Scientist: The target is an Aeromonas substrate binding domain-containing protein: MDDSNVDLIAAGIDVALRLGEQVDSGVVSRKLGHCAMRVVGAAAWFATHGTPSSPGELQGCPLVVYSPKPGMGQQWHFIQGEDQVTLTVQGRLTVSAAEGMRAAVLAGVGLGITSECMFAPELASGEVMAILADWQLPRLDLWALFPSGRQISAKSQAFLAFVTALPVLQMPSTHP

The starting design is a 64-residue minibinder: SLEERDRLRLALYRVRWRVGGDEINVLVIFDVSPDPSENSAIDQLMEFIIEQLEKKLEEARKRQ

Modelled complex:
Amino acid sequence: MDDSNVDLIAAGIDVALRLGEQVDSGVVSRKLGHCAMRVVGAAAWFATHGTPSSPGELQGCPLVVYSPKPGMGQQWHFIQGEDQVTLTVQGRLTVSAAEGMRAAVLAGVGLGITSECMFAPELASGEVMAILADWQLPRLDLWALFPSGRQISAKSQAFLAFVTALPVLQMPSTHP
Amino acid sequence: SLEERDRLRLALYRVRWRVGGDEINVLVIFDVSPDPSENSAIDQLMEFIIEQLEKKLEEARKRQ
Repeated sequence: MDDSNVDLIAAGIDVALRLGEQVDSGVVSRKLGHCAMRVVGAAAWFATHGTPSSPGELQGCPLVVYSPKPGMGQQWHFIQGEDQVTLTVQGRLTVSAAEGMRAAVLAGVGLGITSECMFAPELASGEVMAILADWQLPRLDLWALFPSGRQISAKSQAFLAFVTALPVLQMPSTHP
Repeated sequence: SLEERDRLRLALYRVRWRVGGDEINVLVIFDVSPDPSENSAIDQLMEFIIEQLEKKLEEARKRQ
């Protein structure tokens, strides 16, 4: 973070939410959770069409592109050890909202490359499957930063309880 | 350095959420990477988190 605690305090910030890497900067911080990007699809879709076994096989699959910002969601680097496969996705459908991505994947319109947290309940139930798990996609941590130090105010603690109850921040079962 | 600045993006997202009559100010901070794969992940998850926060805040306002 380029800003100091002094800048955040002067701006009246009670809590900062940081998505990404957190470097030890002396700012009091707490990890709230993490989400990895996954290739996901409805279990019923895989039962009908088979399960792709490599990133390259995704080129032949109907894909739904989640692109909240134009031009995003189309290029992915899959990493397995020293191997890297770069996939450029042309989707059957492009959606700009998470609800659209969820609906399309659950209805079997196609596969998605998106955060596991978007489908946490369905991944737990098995209605949605994550595939190609032996290939690494980006994993992002979510942190809370407390500019005013270790004495976290009651209102900030209440806000954090509220945020950590969100499904997107539920930590999945440990997966090596 | 310029490489470090290219990796960081700040989006101010102030949440005026009342907790016991108090307001809370929240800033959302996320990285910008030259890697399109990382940026796509950041944008998707950031927007999903914001959508979830907005839904919960609206639900809380309706319960007042």

Where do they meet?

Colleague: The binder's second strand pairs with target residues 14 to 19. Its second helix runs from the target's Trp76 past Tyr66 and Met118 to Phe159 and Phe162, where its first strand also lands. All structures and binding outcomes here are computed, not measured.

Scientist: The first candidate has methionine in place of Trp17, which touches target Ala158, Phe159 and Phe162, and leucine in place of Ile49, beside target Leu142. Which way does predicted affinity move?

Colleague: Upward, making this the current lead. Met17 keeps Ala158 and Phe159, and Leu49 keeps Leu142. Both still suit these oily surfaces, but the contacts don't explain the gain.

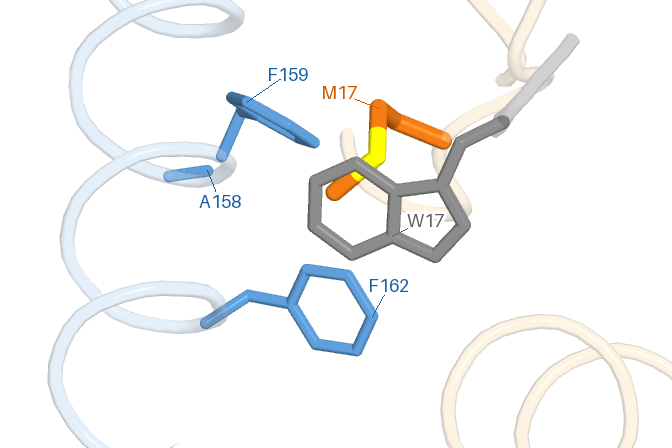
Methionine replaces Trp17 near target Ala158, Phe159 and Phe162, with the old side chain gray, the new orange and the target blue. Each close-up shows one of several predicted models, with close polar atoms joined by dashes; the discussion ignores those that don't recur across predictions.

Scientist: Take arginine in place of Glu3, which has no steady target contact, and leucine in place of Val26, against target Leu17 and Phe159. How does that stack up?

Colleague: Behind the current lead in predicted binding. Arg3 finds no partner, while Leu26 adds target Val15. The larger side chain may crowd the paired strands.

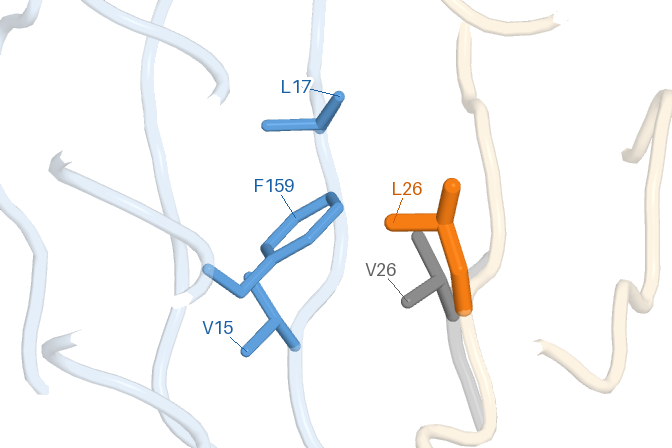
Leucine replaces Val26 near target Val15, Leu17 and Phe159.

Scientist: Consider valine in place of Ile24, isoleucine in place of Val26 and arginine in place of Asp35. Ile24 touches target Asp14, Lys155, Ser156 and Phe159; Asp35 hydrogen-bonds to target His77. What is the net effect?

Colleague: A large predicted loss. The binder shifts, Val24 keeps only Lys155, Ile26 leaves target Leu17, and Arg35 has no steady partner. Resizing the strand's side chains may disturb its alignment.

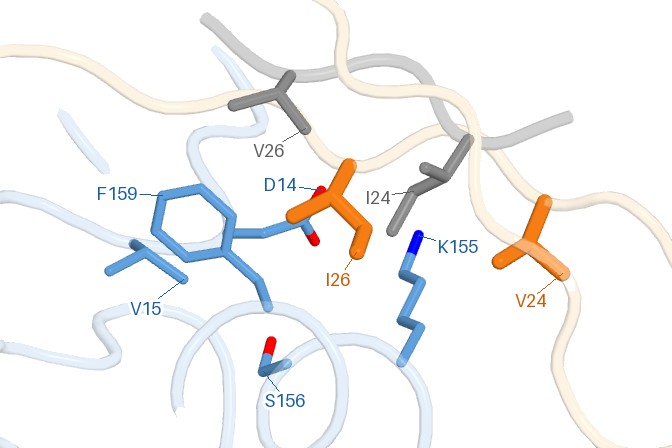
Valine replaces Ile24 and isoleucine replaces Val26 near target Asp14, Lys155 and Phe159, with the old binder overlaid on the new pose.

Scientist: Glu51 hydrogen-bonds to the target's Tyr66 and Ala98 backbone. With threonine in place of Asp35 and leucine in place of Glu51, would binding strengthen?

Colleague: No, it is predicted to weaken. Thr35 only grazes His77, and Leu51 rests against target Glu99. Leucine's side chain cannot hydrogen-bond, which may matter at this polar spot.

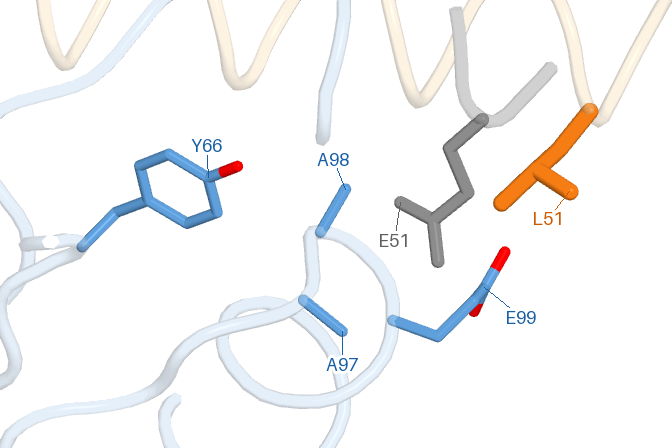
Leucine replaces Glu51 near target Tyr66, Ala98 and Glu99.

Scientist: Where does affinity go with asparagine in place of Asp35 and aspartate in place of Leu53, which touches target Phe159 and Phe162?

Colleague: Sharply downward in the prediction, which yields no reliable arrangement of the complex. Burying a charge against aromatic rings is costly, so Asp53 is the likelier cause.

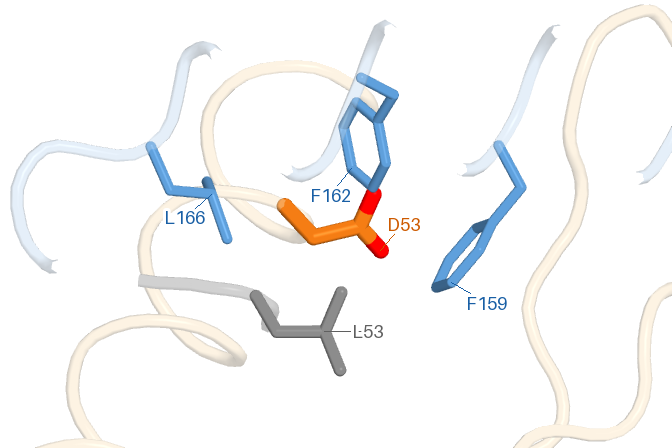
Aspartate replaces Leu53 near target Phe159 and Phe162, with the variant overlaid on the earlier pose.

Scientist: Suppose we put phenylalanine in place of Met17, phenylalanine in place of Val19 and isoleucine in place of Leu53. Met17 and Leu53 both touch Phe159; Val19 now has no steady contact. How does that compare?

Colleague: Ahead in predicted binding, so it becomes the current lead. Phe17 and Ile53 touch Phe159, while Phe19 reaches Ala158, Phe159 and Phe162. Fuller coverage of that hydrophobic patch plausibly helps, though no substitution is isolated.

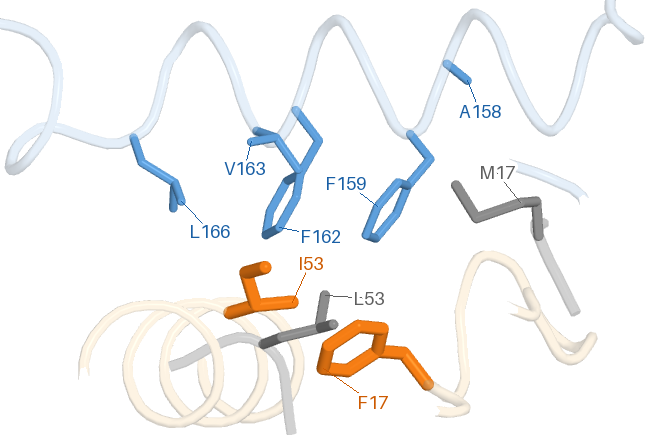
Phenylalanine replaces Met17 and isoleucine replaces Leu53 near target Ala158, Phe159 and Phe162.

Scientist: What is the net effect of leucine in place of Ile29, glycine in place of Ser33 and phenylalanine in place of Asp43? Ile29 pairs with the target strand and touches its Arg18, Ser33 has no steady contact, and Asp43 meets target Pro68, Lys69 and Met72.

Colleague: A predicted gain, and all three carry into the current lead. Leu29 keeps the pairing and adds target Leu145, Gly33 stays clear, and Phe43 lies against Lys69 and Met72. Added nonpolar contact may be the reason.

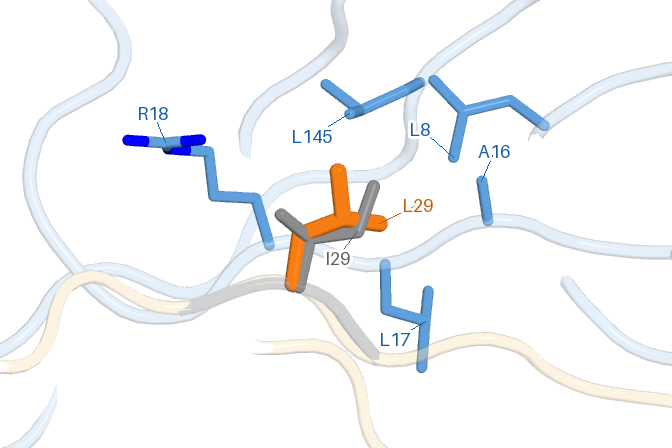
Leucine replaces Ile29 near target Leu17, Arg18 and Leu145.

Scientist: Gln44 hydrogen-bonds to the target's Thr114 and Tyr66 backbone, and Leu45 touches target Leu19, Cys35 and Leu140. Would isoleucine in place of Val26, glutamate in place of Gln44 and methionine in place of Leu45 strengthen binding?

Colleague: No, it is expected to weaken greatly. Ile26 adds Val15, and Met45 trades Leu19 for target Cys117. Glu44 keeps the Thr114 bond but loses the backbone one, probably because it lacks glutamine's hydrogen-donating amide. Crowding at 26 may contribute too.

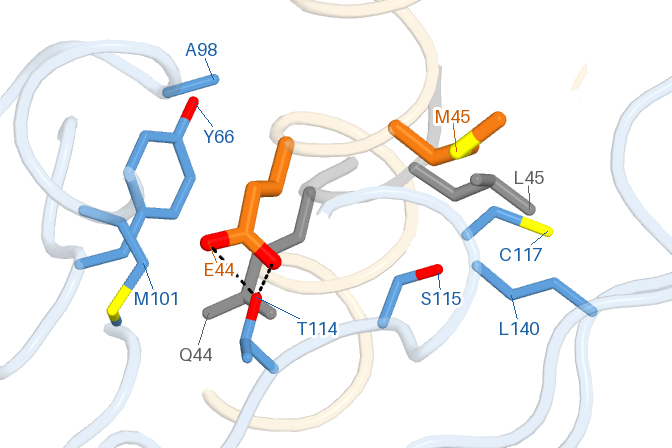
Glutamate replaces Gln44 and methionine replaces Leu45 near target Tyr66, Thr114, Cys117 and Leu140.

Scientist: Leu27 touches target Leu8 and Ile13, and Phe48 sits among target Ala98, Cys117, Met118 and Val168. Which way does affinity move with aspartate in place of Leu27 and tyrosine in place of Phe48?

Colleague: Downward, by the prediction. Tyr48 keeps its neighbors and adds a hydrogen bond to the Met118 backbone. Asp27 stays paired but loses Leu8, and its charge probably suits those oily surroundings poorly.

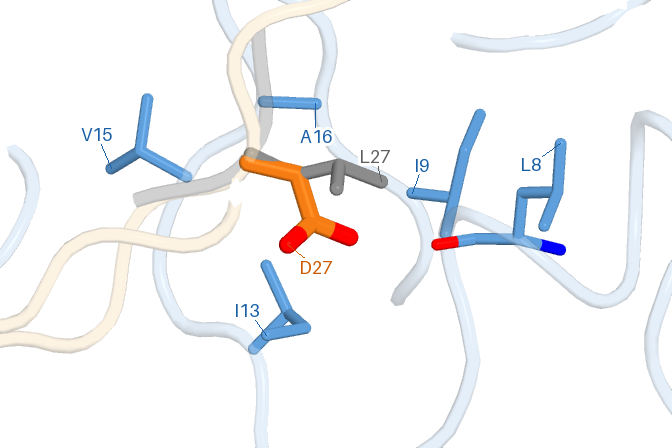
Aspartate replaces Leu27 near target Leu8, Ile13 and Ala16.

Scientist: How about lysine in place of Leu10, methionine in place of Leu45 and alanine in place of Lys56? Leu10 just brushes target Arg18, and Lys56 touches target Phe162 and Leu166.

Colleague: Roughly level in predicted binding, so the current lead stays. Lys10 remains peripheral, Ala56 keeps Phe162, and Met45 preserves leucine's contacts. That suggests methionine alone did not cause the earlier large loss.

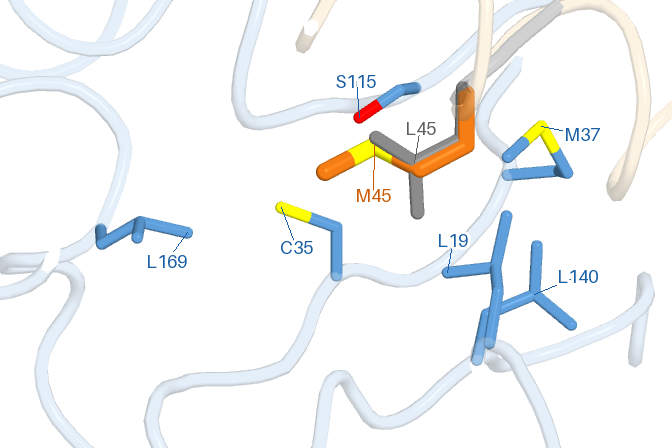
Methionine replaces Leu45 near target Leu19, Cys35 and Leu140.

Scientist: What results from combining aspartate in place of Leu27 with glutamate in place of Gln44?

Colleague: A net loss in predicted binding. Asp27 again loses Leu8, and Glu44 the Tyr66 backbone bond. The drop is smaller than when Glu44 accompanied Ile26, adding to the suspicion that position 26 dislikes bulk.

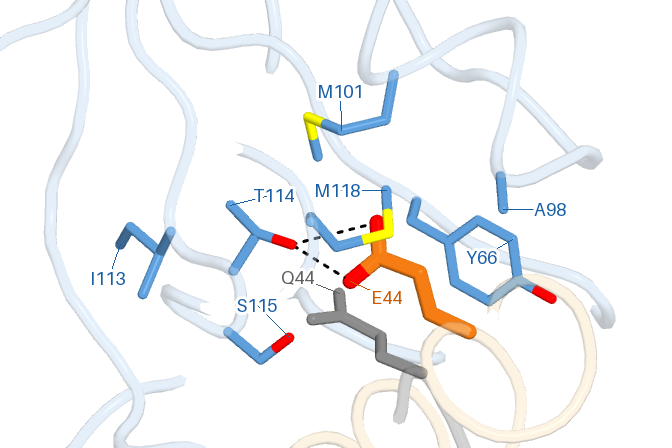
Glutamate replaces Gln44 near target Tyr66, Thr114 and Met118.

Scientist: Asp22 forms a salt bridge with target Lys155. Would binding strengthen with tyrosine in place of Asp22, isoleucine in place of Phe48 and leucine in place of Glu51?

Colleague: No, the prediction is much weaker. Tyr22 touches Lys155 without the charge pairing, Ile48 loses Ala98 and Val168, and Leu51 again gives up its hydrogen bond. Any of these could contribute.

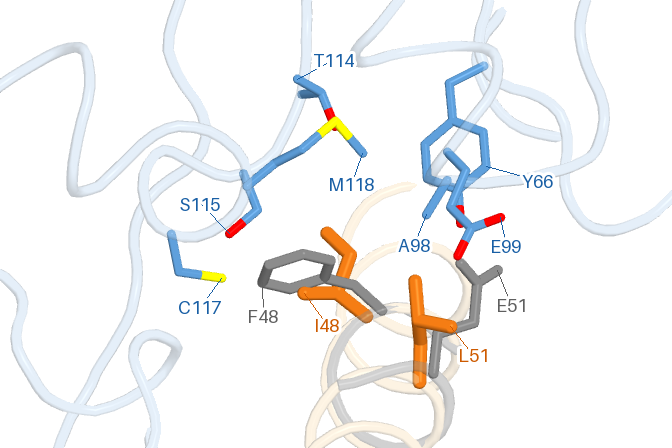
Isoleucine replaces Phe48 and leucine replaces Glu51 near target Ala98, Glu99, Cys117 and Met118.

Scientist: Take proline in place of Leu27, alanine in place of Pro36, which touches target Gln75, and valine in place of Ile53, against Phe159. Where does affinity go?

Colleague: Far downward in the prediction. The binder shifts, and Pro27 pairs with target Asp14 instead of Val15 and Leu17. Ala36 only skims Met72, and Val53 moves to Phe162. Proline has no backbone amide hydrogen, which probably disrupts the strand pairing.

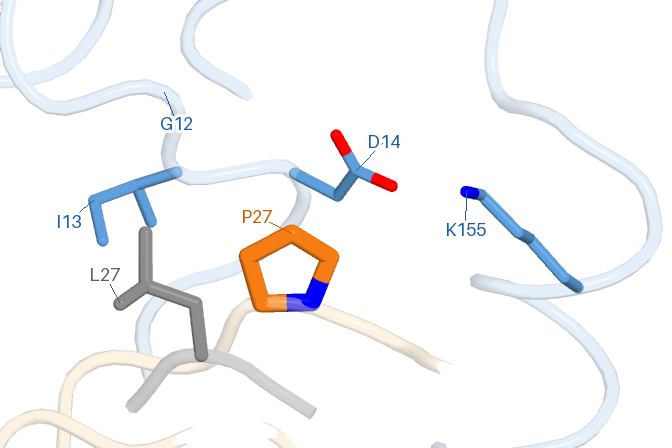
Proline replaces Leu27 near target Ile13 and Asp14, with the old binder overlaid on the new pose.

Scientist: How does the candidate with methionine in place of Leu29, glutamine in place of Asp35 and histidine in place of Glu47 compare? Leu29 touches Arg18 and Leu145, and Glu47 touches Pro68.

Colleague: About even in predicted binding, leaving the current lead unchanged. Met29 keeps the pairing and Leu145, and His47 keeps Pro68. Gln35 loses the His77 bond, so that bond looks dispensable, and earlier losses involving position 35 may stem from the accompanying substitutions.

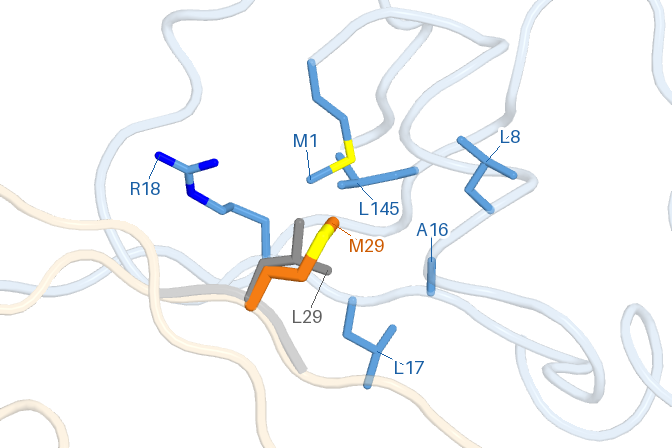
Methionine replaces Leu29 near target Leu17, Arg18 and Leu145.

Scientist: What is the net effect of alanine in place of Gln44 and alanine in place of Leu57, which touches Phe162?

Colleague: A large predicted loss. Ala57 still meets Phe162. Ala44 touches Tyr66 and Met118, but loses glutamine's hydrogen bonds and its contact with Trp76, probably leaving that pocket underfilled.

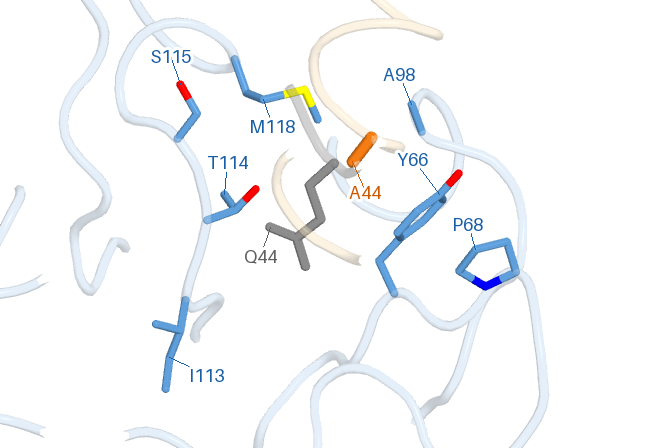
Alanine replaces Gln44 near target Tyr66, Thr114 and Met118.

Scientist: Phe19 now spans target Lys155, Ala158, Phe159 and Phe162. Would isoleucine in place of Phe19, glutamine in place of Leu27 and threonine in place of Asp35 strengthen binding?

Colleague: No, predicted binding falls steeply. Ile19 loses Lys155 and Phe162, and Thr35 has no steady partner. Gln27 hydrogen-bonds to the target backbone at Leu8 and Ala10, which apparently cannot offset the lost hydrophobic contact.

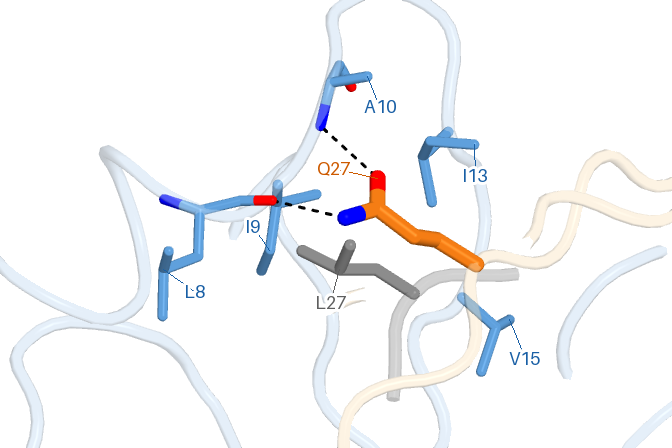
Glutamine replaces Leu27 near target Leu8, Ala10 and Ile13.

Scientist: Which way does affinity move with methionine in place of Leu27, tryptophan in place of Asn39, beside Met72, and alanine in place of Ile53?

Colleague: Steeply downward, as predicted. Met27 retains leucine's contacts and Trp39 keeps Met72, while Ala53 leaves Phe159 for Phe162. As with valine, shrinking position 53 may leave a gap, though it never changes alone.

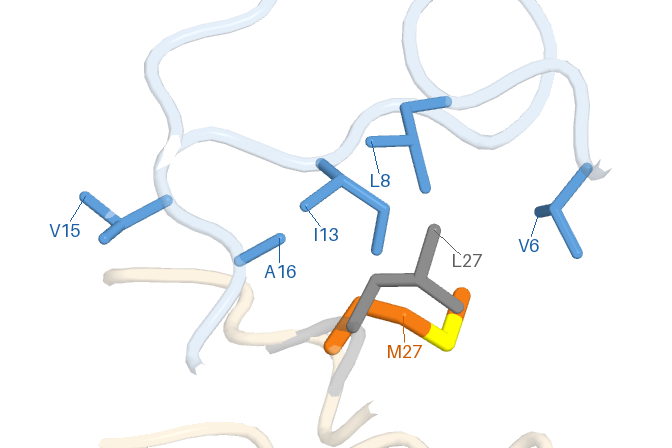
Methionine replaces Leu27 near target Leu8, Ile13 and Ala16.

Scientist: Which design is best overall?

Colleague: The seventh candidate, predicted to bind far better than the start, with a confidently modelled interface. Its substitutions leave Phe17, Phe19, Leu29, Gly33, Phe43, Leu49 and Ile53: SLEERDRLRLALYRVRFRFGGDEINVLVLFDVGPDPSENSAIFQLMEFLIEQIEKKLEEARKRQ

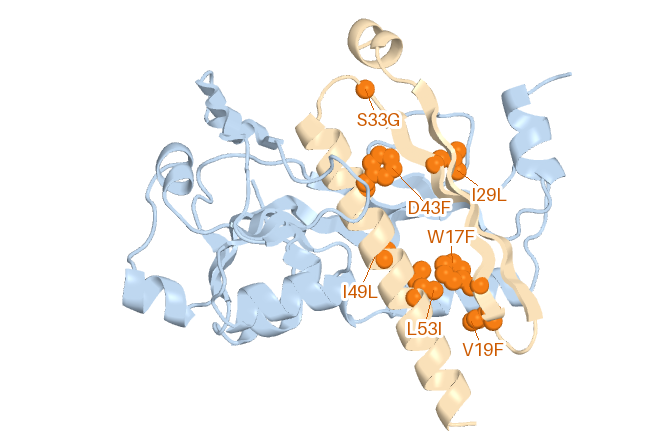
The final complex, with the target pale blue, the binder pale orange and side chains differing from the start as orange spheres.

Scientist: So what does this target want from a binder?

Colleague: The predictions favor an intact paired strand, with isoleucine at binder position 24, valine at 26, leucine at 27, and leucine or methionine at 29. They favor covering the target's Phe159 and Phe162 patch with aromatics at 17 and 19 and a sizable aliphatic residue at 53. Along the helix, they favor glutamine at 44, leucine or methionine at 45, phenylalanine at 48 and glutamate at 51.

Positions 10, 35, 47 and 56 look more forgiving. Since substitutions come in groups, individual blame is inferred, but the predictions argue against extra bulk at 26, charge or proline at 27, a small or charged residue at 53, and giving up the amide at 44.